A threonine near the end of a helix, its backbone open to hydrogen bonding, marks this site on a bacterial PTS EIIB type-2 domain-containing protein. The binder is an antibody Fv. All structures and outcomes here come from modeling the interface, so each verdict is a prediction rather than a measurement.

Target sequence: MATKRVLIACGNGVATSTVVASKVKDYCADHGVDIQVTQCKMLELHSKANDYDLVVTSGKFKDPDVTTPCIMAIALLTGINEEATLQKIVEALKE

Starting design: VH: QVQLVQSGAEVKKPGASVKVSCKAFGYTFTRYSIHWVRQAPGQGLEWVGWIIPKVGLTNYAQKFQGRVTMTRDTSISTAYMELSRLRSDDTAVYYCARGGISPDSDDIWGQGTMVTVSS VL: DIQMTQSPSSVSASVGDRVTIACRASESIENYLNWYQQRPGKAPQLLIYAADTLYSGVPSRFSGSGSGTDFTLTINSLQPEDFATYYCQQTYSLSPTFGGGTKLEIK

Structure prediction before any mutation:
Amino acid sequence: MATKRVLIACGNGVATSTVVASKVKDYCADHGVDIQVTQCKMLELHSKANDYDLVVTSGKFKDPDVTTPCIMAIALLTGINEEATLQKIVEALKE
Amino acid sequence: QVQLVQSGAEVKKPGASVKVSCKAFGYTFTRYSIHWVRQAPGQGLEWVGWIIPKVGLTNYAQKFQGRVTMTRDTSISTAYMELSRLRSDDTAVYYCARGGISPDSDDIWGQGTMVTVSS
Amino acid sequence: DIQMTQSPSSVSASVGDRVTIACRASESIENYLNWYQQRPGKAPQLLIYAADTLYSGVPSRFSGSGSGTDFTLTINSLQPEDFATYYCQQTYSLSPTFGGGTKLEIK
């Protein structure tokens, strides 16, 4: 499988996107998906998102010009039912 | 056995502070968030905040901003919630609860800590 | 913070009855909604997550429905152990707030 490019953005500072990135990397590795993670600010998503295979956000994001799939992953910070979100991420990357 | 064990009941006077502990057993403490939820006698559940023990990142309900501090000591797998400038309406049972990765397991709550604030 | 409003605040019912409890969010939370059961003197226990998915070990007489702002918990054949207080919780935001609760009492 080719390495997938994942863009991770946080609305609540760099520390939250680092936590999200760590969880996505670990879960993908455990499920046989090779990923390359890039972190950015929420404000940068509009210009960067279409260059990636998946966008994972820690906040709300809508842009009609963005065609890359976006998954809101606040559950990875709160921890409440986060596995359902991680499963969505892996499924989106295996397509 | 996975569990969260909290410190014992506390009686405090208005204006004081209280620090409740929550010790984790049977799992890797740094892999899961810890939430604090309180319940005044005869009242509903109120979310207070969470901490991510691995990095110490916290988030608090607006109502508690400036009065609550959540910390942890990863060497003893223990989370703490400190509430300052106590008043009588802070009288409640305070629960810690683990966030989780697995939907099939691990809705894990501590036994609760009664904090009574009275003059 | 997202406000969660439950109704009714209490309901009286008999064993075997069908009971419906409502939960409304102040803004759309999609399907990020949990339901909890709490017995007196005990910590809450998860019943349903993602609005409609039963947690492991929860009896099939419990069901959840809804999306966006309006959600429902239904108990189809009330049992003696179901007399408890029920809470919804949104898990959409970084501040996962609870509803005010619905106390289910024996008639």

Numbering is sequential along each chain. Antibody residues are marked heavy or light, and all others belong to the target. Each round tests a swap against the incumbent, the best design so far.

## Round 1: heavy H35S

What happens when serine replaces heavy His35 in CDR-H1?

Prediction: H35S is computed to be strongly unfavorable, so histidine stays. It hydrogen-bonds to the Thr78 backbone and rests against Thr78 and Ile80. Serine may be too short to do either, but the variant cannot be placed reliably on the target, leaving its contacts unknown.

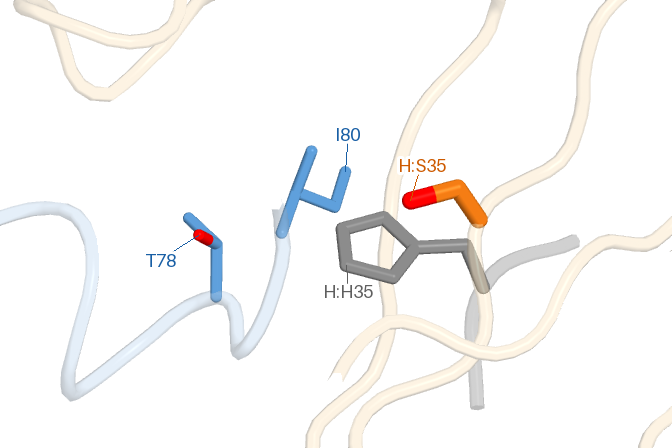
Heavy H35S beside Thr78 and Ile80, with the old side chain gray, the new one orange and target residues blue. In every panel, a dashed line is a polar contact in that particular model; some don't hold up in repeat predictions, and the text doesn't count them.

## Round 2: heavy H35T

How does threonine fare at the same position?

Prediction: H35T is also computed to be strongly unfavorable and is dropped. Again the modeled complex is uncertain. Threonine has one more methyl group than serine but probably still lacks histidine's reach toward Thr78 and Ile80.

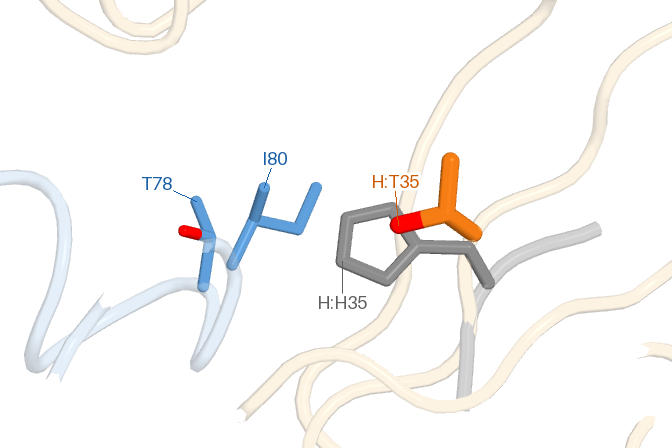
Heavy H35T near Thr78 and Ile80.

## Round 3: heavy S33N

What does asparagine do in place of heavy Ser33, also in CDR-H1?

Prediction: Computed to be favorable, S33N enters the incumbent. Serine hydrogen-bonds only to the Thr78 backbone, whereas asparagine bonds to the backbones of Leu77 and Thr78 and lies against Thr78 and Gly79. Its longer amide seems suited to this exposed main chain. Heavy Ile101 also gains a backbone hydrogen bond with Asn81.

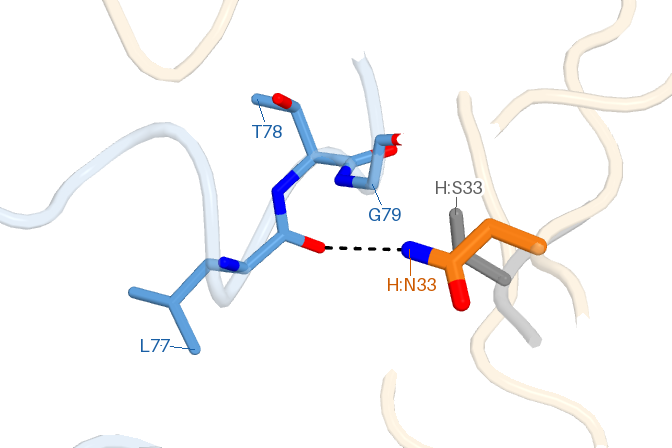
Heavy S33N with Leu77, Thr78 and Gly79.

## Round 4: heavy L57W

How does tryptophan compare with heavy Leu57 in CDR-H2?

Prediction: L57W is computed to be unfavorable by a wide margin, and leucine remains. Leucine touches Thr16, while tryptophan meets Ala15 and Val19 on the same helix instead. The bulky ring may be unable to settle where leucine does.

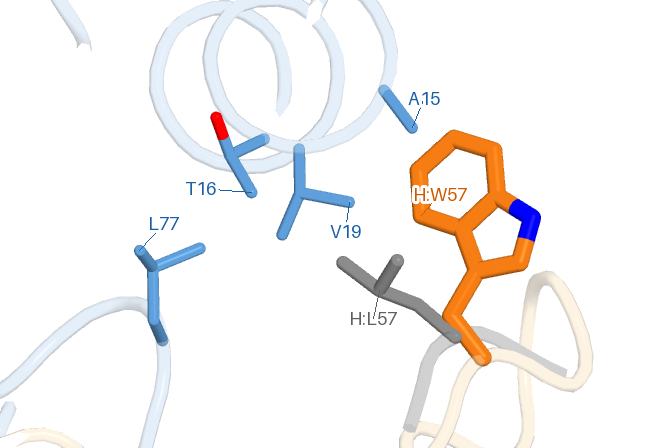
Heavy L57W with Ala15, Thr16, Val19 and Leu77.

## Round 5: light P96S

What follows when light Pro96 in CDR-L3 becomes serine?

Prediction: P96S is computed to be unfavorable and is set aside. Proline's ring sits against Ile80, but serine makes no lasting target contact. A small polar group probably leaves that hydrophobic side chain less covered.

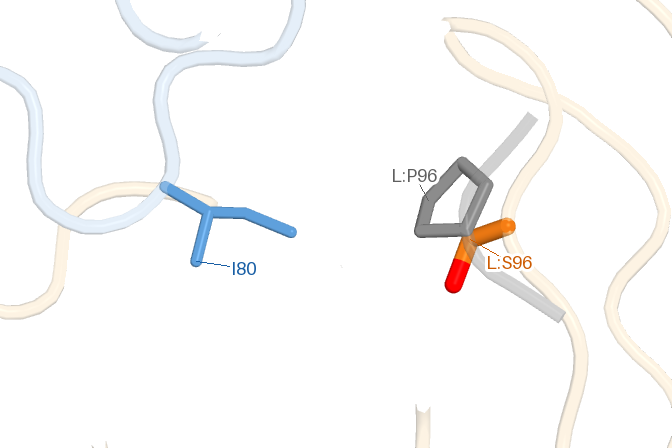
Light P96S beside Ile80.

## Round 6: heavy W50L

What is the effect of leucine at heavy Trp50 in CDR-H2?

Prediction: The incumbent holds, as W50L is computed to be unfavorable. Tryptophan spans Leu77 and Thr78, while the smaller leucine reaches only Thr78. Heavy Gly100 also loses its backbone hydrogen bond with Gly79. Either loss could contribute in this design.

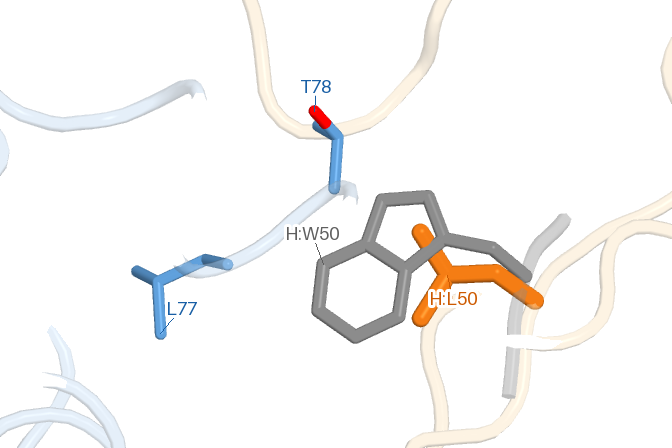
Heavy W50L with Leu77 and Thr78.

## Round 7: heavy H35G

What if glycine removes the side chain of heavy His35?

Prediction: H35G is computed to be unfavorable and is not kept. The Thr78 hydrogen bond and Ile80 contact disappear, and the antibody shifts, with heavy Asn33 releasing Thr78 and heavy Ile52 leaving Leu77. Heavy Arg31 gains a hydrogen bond to Lys23 and a salt bridge with Asp30, and heavy Tyr32 bonds to Glu83, but these apparently fail to compensate.

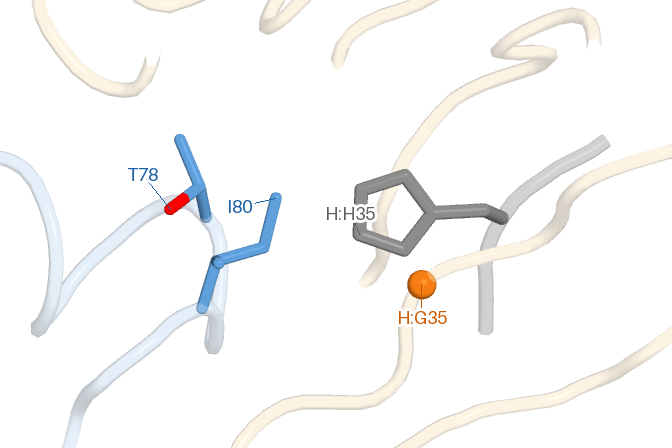
Heavy H35G near Thr78 and Ile80.

## Round 8: heavy I101K

How does lysine perform in place of heavy Ile101 in CDR-H3?

Prediction: I101K is computed to be favorable and is carried forward alongside heavy S33N. Isoleucine makes a backbone hydrogen bond with Asn81. Lysine instead bonds backbone to backbone with Glu82 and Glu83, lies along Glu82 and forms a salt bridge with it. Meanwhile, heavy Gly100 switches its backbone bond from Gly79 to Asn81. Positive charge plausibly suits this acidic stretch, though the rearranged bonds may also help.

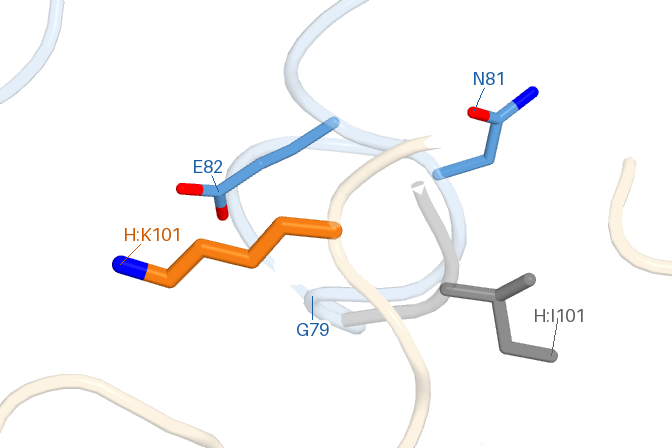
Heavy I101K with Gly79, Asn81 and Glu82.

## Round 9: heavy S102L

What comes of changing the neighboring heavy Ser102 to leucine?

Prediction: Computed to be unfavorable, S102L is discarded. Serine touches and hydrogen-bonds to Glu83, while leucine only grazes Asn81, Glu83 and Ala84. Heavy Lys101 loses its backbone bond with Glu82, heavy Ile52 loses Leu77, and heavy Asp104 comes near the likewise negative Glu83. Trading a small hydroxyl for hydrophobic bulk appears to unsettle the loop.

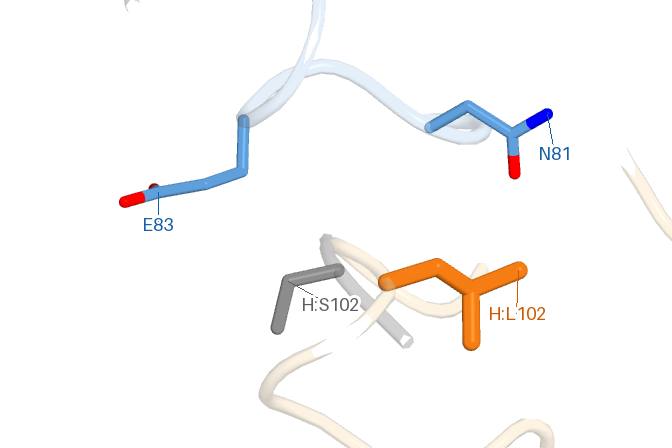
Heavy S102L beside Asn81 and Glu83.

## Round 10: heavy H35M

How does methionine, long and flexible, compare with heavy His35?

Prediction: H35M is computed to be highly unfavorable, so the incumbent stands. Methionine keeps the Ile80 contact but loses the Thr78 hydrogen bond, suggesting that filling the space is not enough. Elsewhere, heavy Trp50 loses Leu77, while heavy Val55 meets Val19 and light Tyr32 bonds to Lys88.

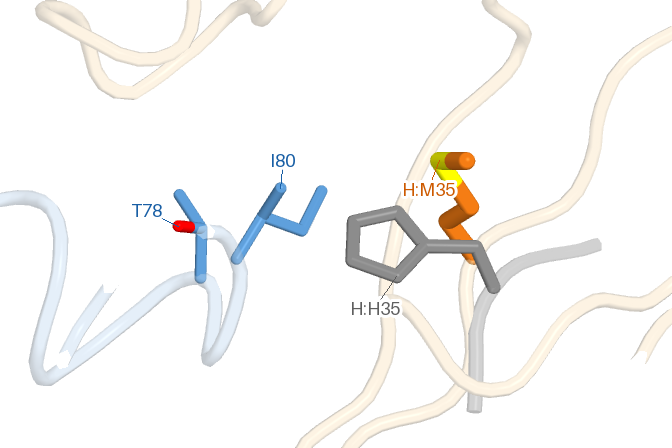
Heavy H35M with Thr78 and Ile80.

## Round 11: heavy N33P

What happens when proline takes over from heavy Asn33?

Prediction: N33P is computed to be unfavorable, and asparagine is retained. Proline contacts Thr78 and Gly79 but cannot donate asparagine's hydrogen bonds to the Leu77 and Thr78 backbones, which is the likely cost. Heavy His35 gains contact with Thr78, while heavy Trp50 parts from Leu77.

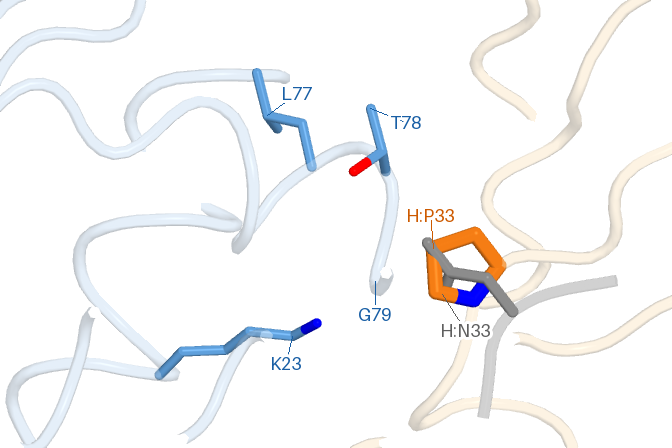
Heavy N33P with Lys23, Leu77, Thr78 and Gly79.

## Round 12: heavy L57D

What does aspartate do in place of heavy Leu57?

Prediction: L57D is rejected, being computed to be strongly unfavorable. Leucine now rests on Ala15 and Thr16, whereas aspartate finds no stable partner. Heavy Trp50 and heavy Ile52 both lose Leu77, and the latter also loses Val19, so a charge seems ill suited to this largely nonpolar patch. New polar links from light Glu30 to Lys88, light Tyr32 to Thr85 and light Asn34 to Asn81 do not appear to offset those losses.

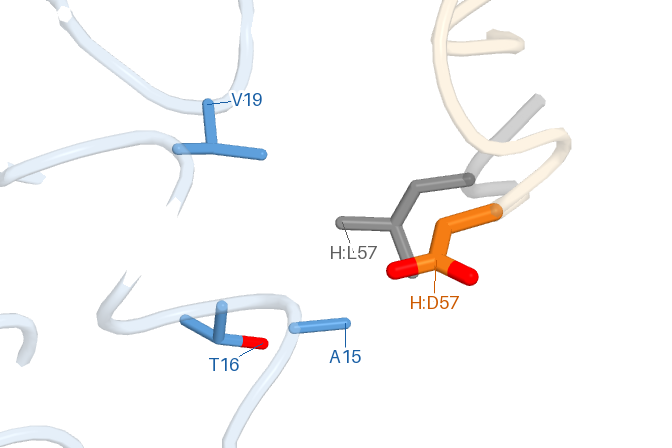
Heavy L57D near Ala15, Thr16 and Val19.

## Round 13: heavy Y32H

How does histidine fare in place of heavy Tyr32 in CDR-H1?

Prediction: Y32H is computed to be roughly neutral, and the incumbent keeps tyrosine. Neither ring touches the target consistently, which probably explains the indifference.

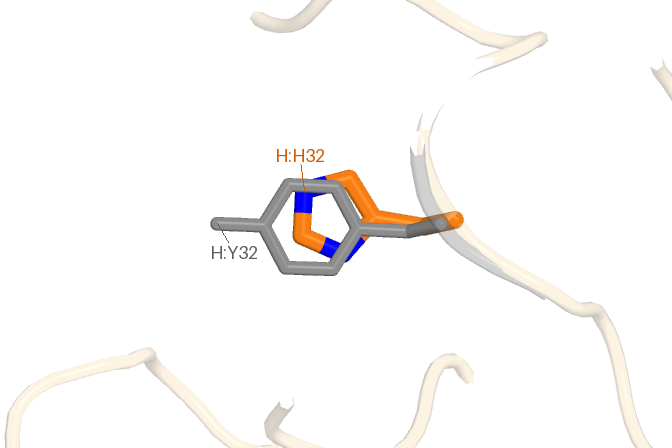
Heavy Y32H, with no target residue close enough to draw.

## Round 14: heavy G99P

What follows when heavy Gly99 in CDR-H3 becomes proline?

Prediction: G99P is computed to be favorable and joins the incumbent. Glycine merely brushes Gly79, while proline sets its ring against Ile80. The added hydrophobic contact is a likely reason, and proline may also stiffen the loop.

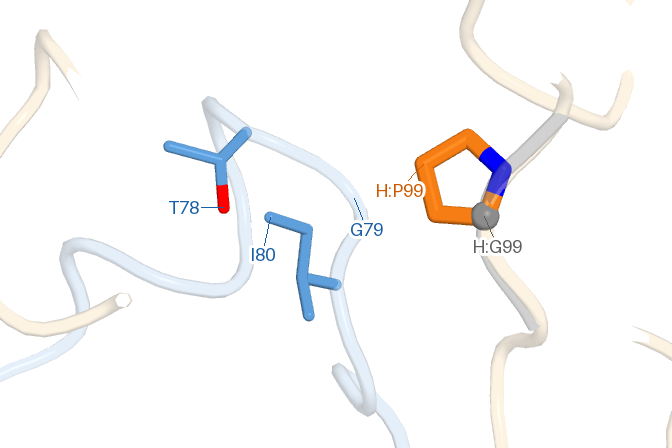
Heavy G99P with Thr78, Gly79 and Ile80.

## Round 15: heavy W50L

With heavy G99P+I101K in place, how does leucine compare with heavy Trp50?

Prediction: This time W50L is computed to be about neutral, and tryptophan stays. Here tryptophan contacts only Leu77 and leucine only Thr78, so the swap trades contacts, whereas in round 6 it removes one. Its cost seems to depend on the surrounding design.

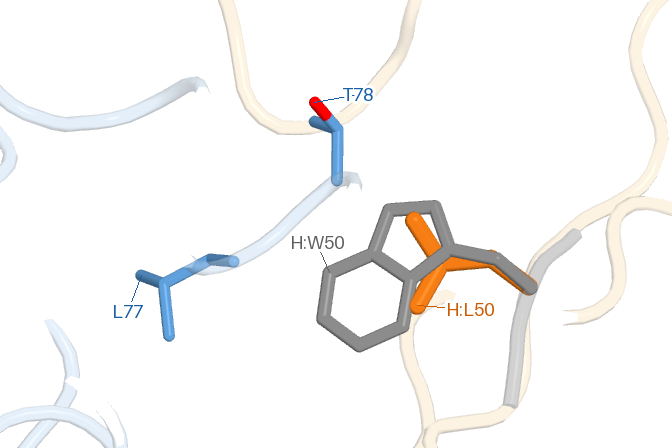
Heavy W50L beside Leu77 and Thr78.

## What this target wants

The best design carries heavy S33N+G99P+I101K and is computed to be far more favorable than the start, with a confidently modeled interface.

Final design: VH: QVQLVQSGAEVKKPGASVKVSCKAFGYTFTRYNIHWVRQAPGQGLEWVGWIIPKVGLTNYAQKFQGRVTMTRDTSISTAYMELSRLRSDDTAVYYCARPGKSPDSDDIWGQGTMVTVSS VL: DIQMTQSPSSVSASVGDRVTIACRASESIENYLNWYQQRPGKAPQLLIYAADTLYSGVPSRFSGSGSGTDFTLTINSLQPEDFATYYCQQTYSLSPTFGGGTKLEIK

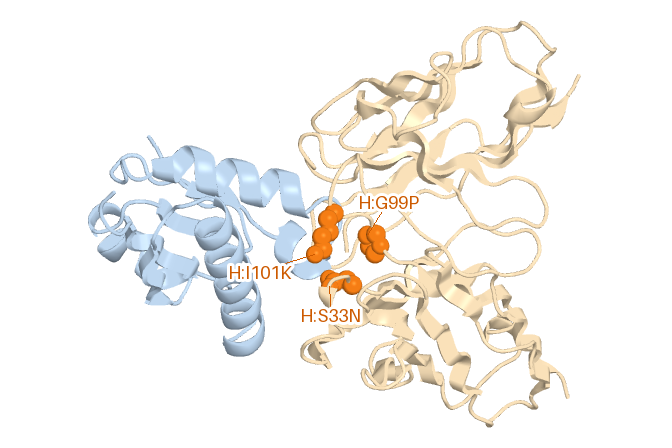
The final complex, with the target pale blue, the binder pale orange and the side chains of heavy S33N+G99P+I101K as orange spheres.

The predictions favor a binder that follows the target from Leu77 to Glu83. At one end, they call for hydrogen-bonding side chains that reach the target backbone: heavy Asn33 for Leu77 and Thr78, and heavy His35 for Thr78. Around Ile80, they favor close packing from heavy Pro99 and light Pro96, alongside heavy His35. At the acidic end, they prefer positive heavy Lys101 against Glu82 and small, polar heavy Ser102 beside Glu83.

Next to Ala15 and Thr16, a medium-sized hydrophobic residue, heavy Leu57, is preferred. Heavy Trp50 covers Leu77, though leucine does about as well in the final design. Heavy Ile52, heavy Gly100, light Tyr49, light Thr91, light Tyr92 and light Leu94 complete the modeled interface, but no swap tests them.

The predictions argue against serine, threonine, glycine or methionine at heavy position 35, proline at heavy 33, a bulky ring or negative charge at heavy 57, leucine at heavy 102 and serine at light 96. In these designs, new polar contacts at the edge are not predicted to make up for losses around Leu77 and Thr78.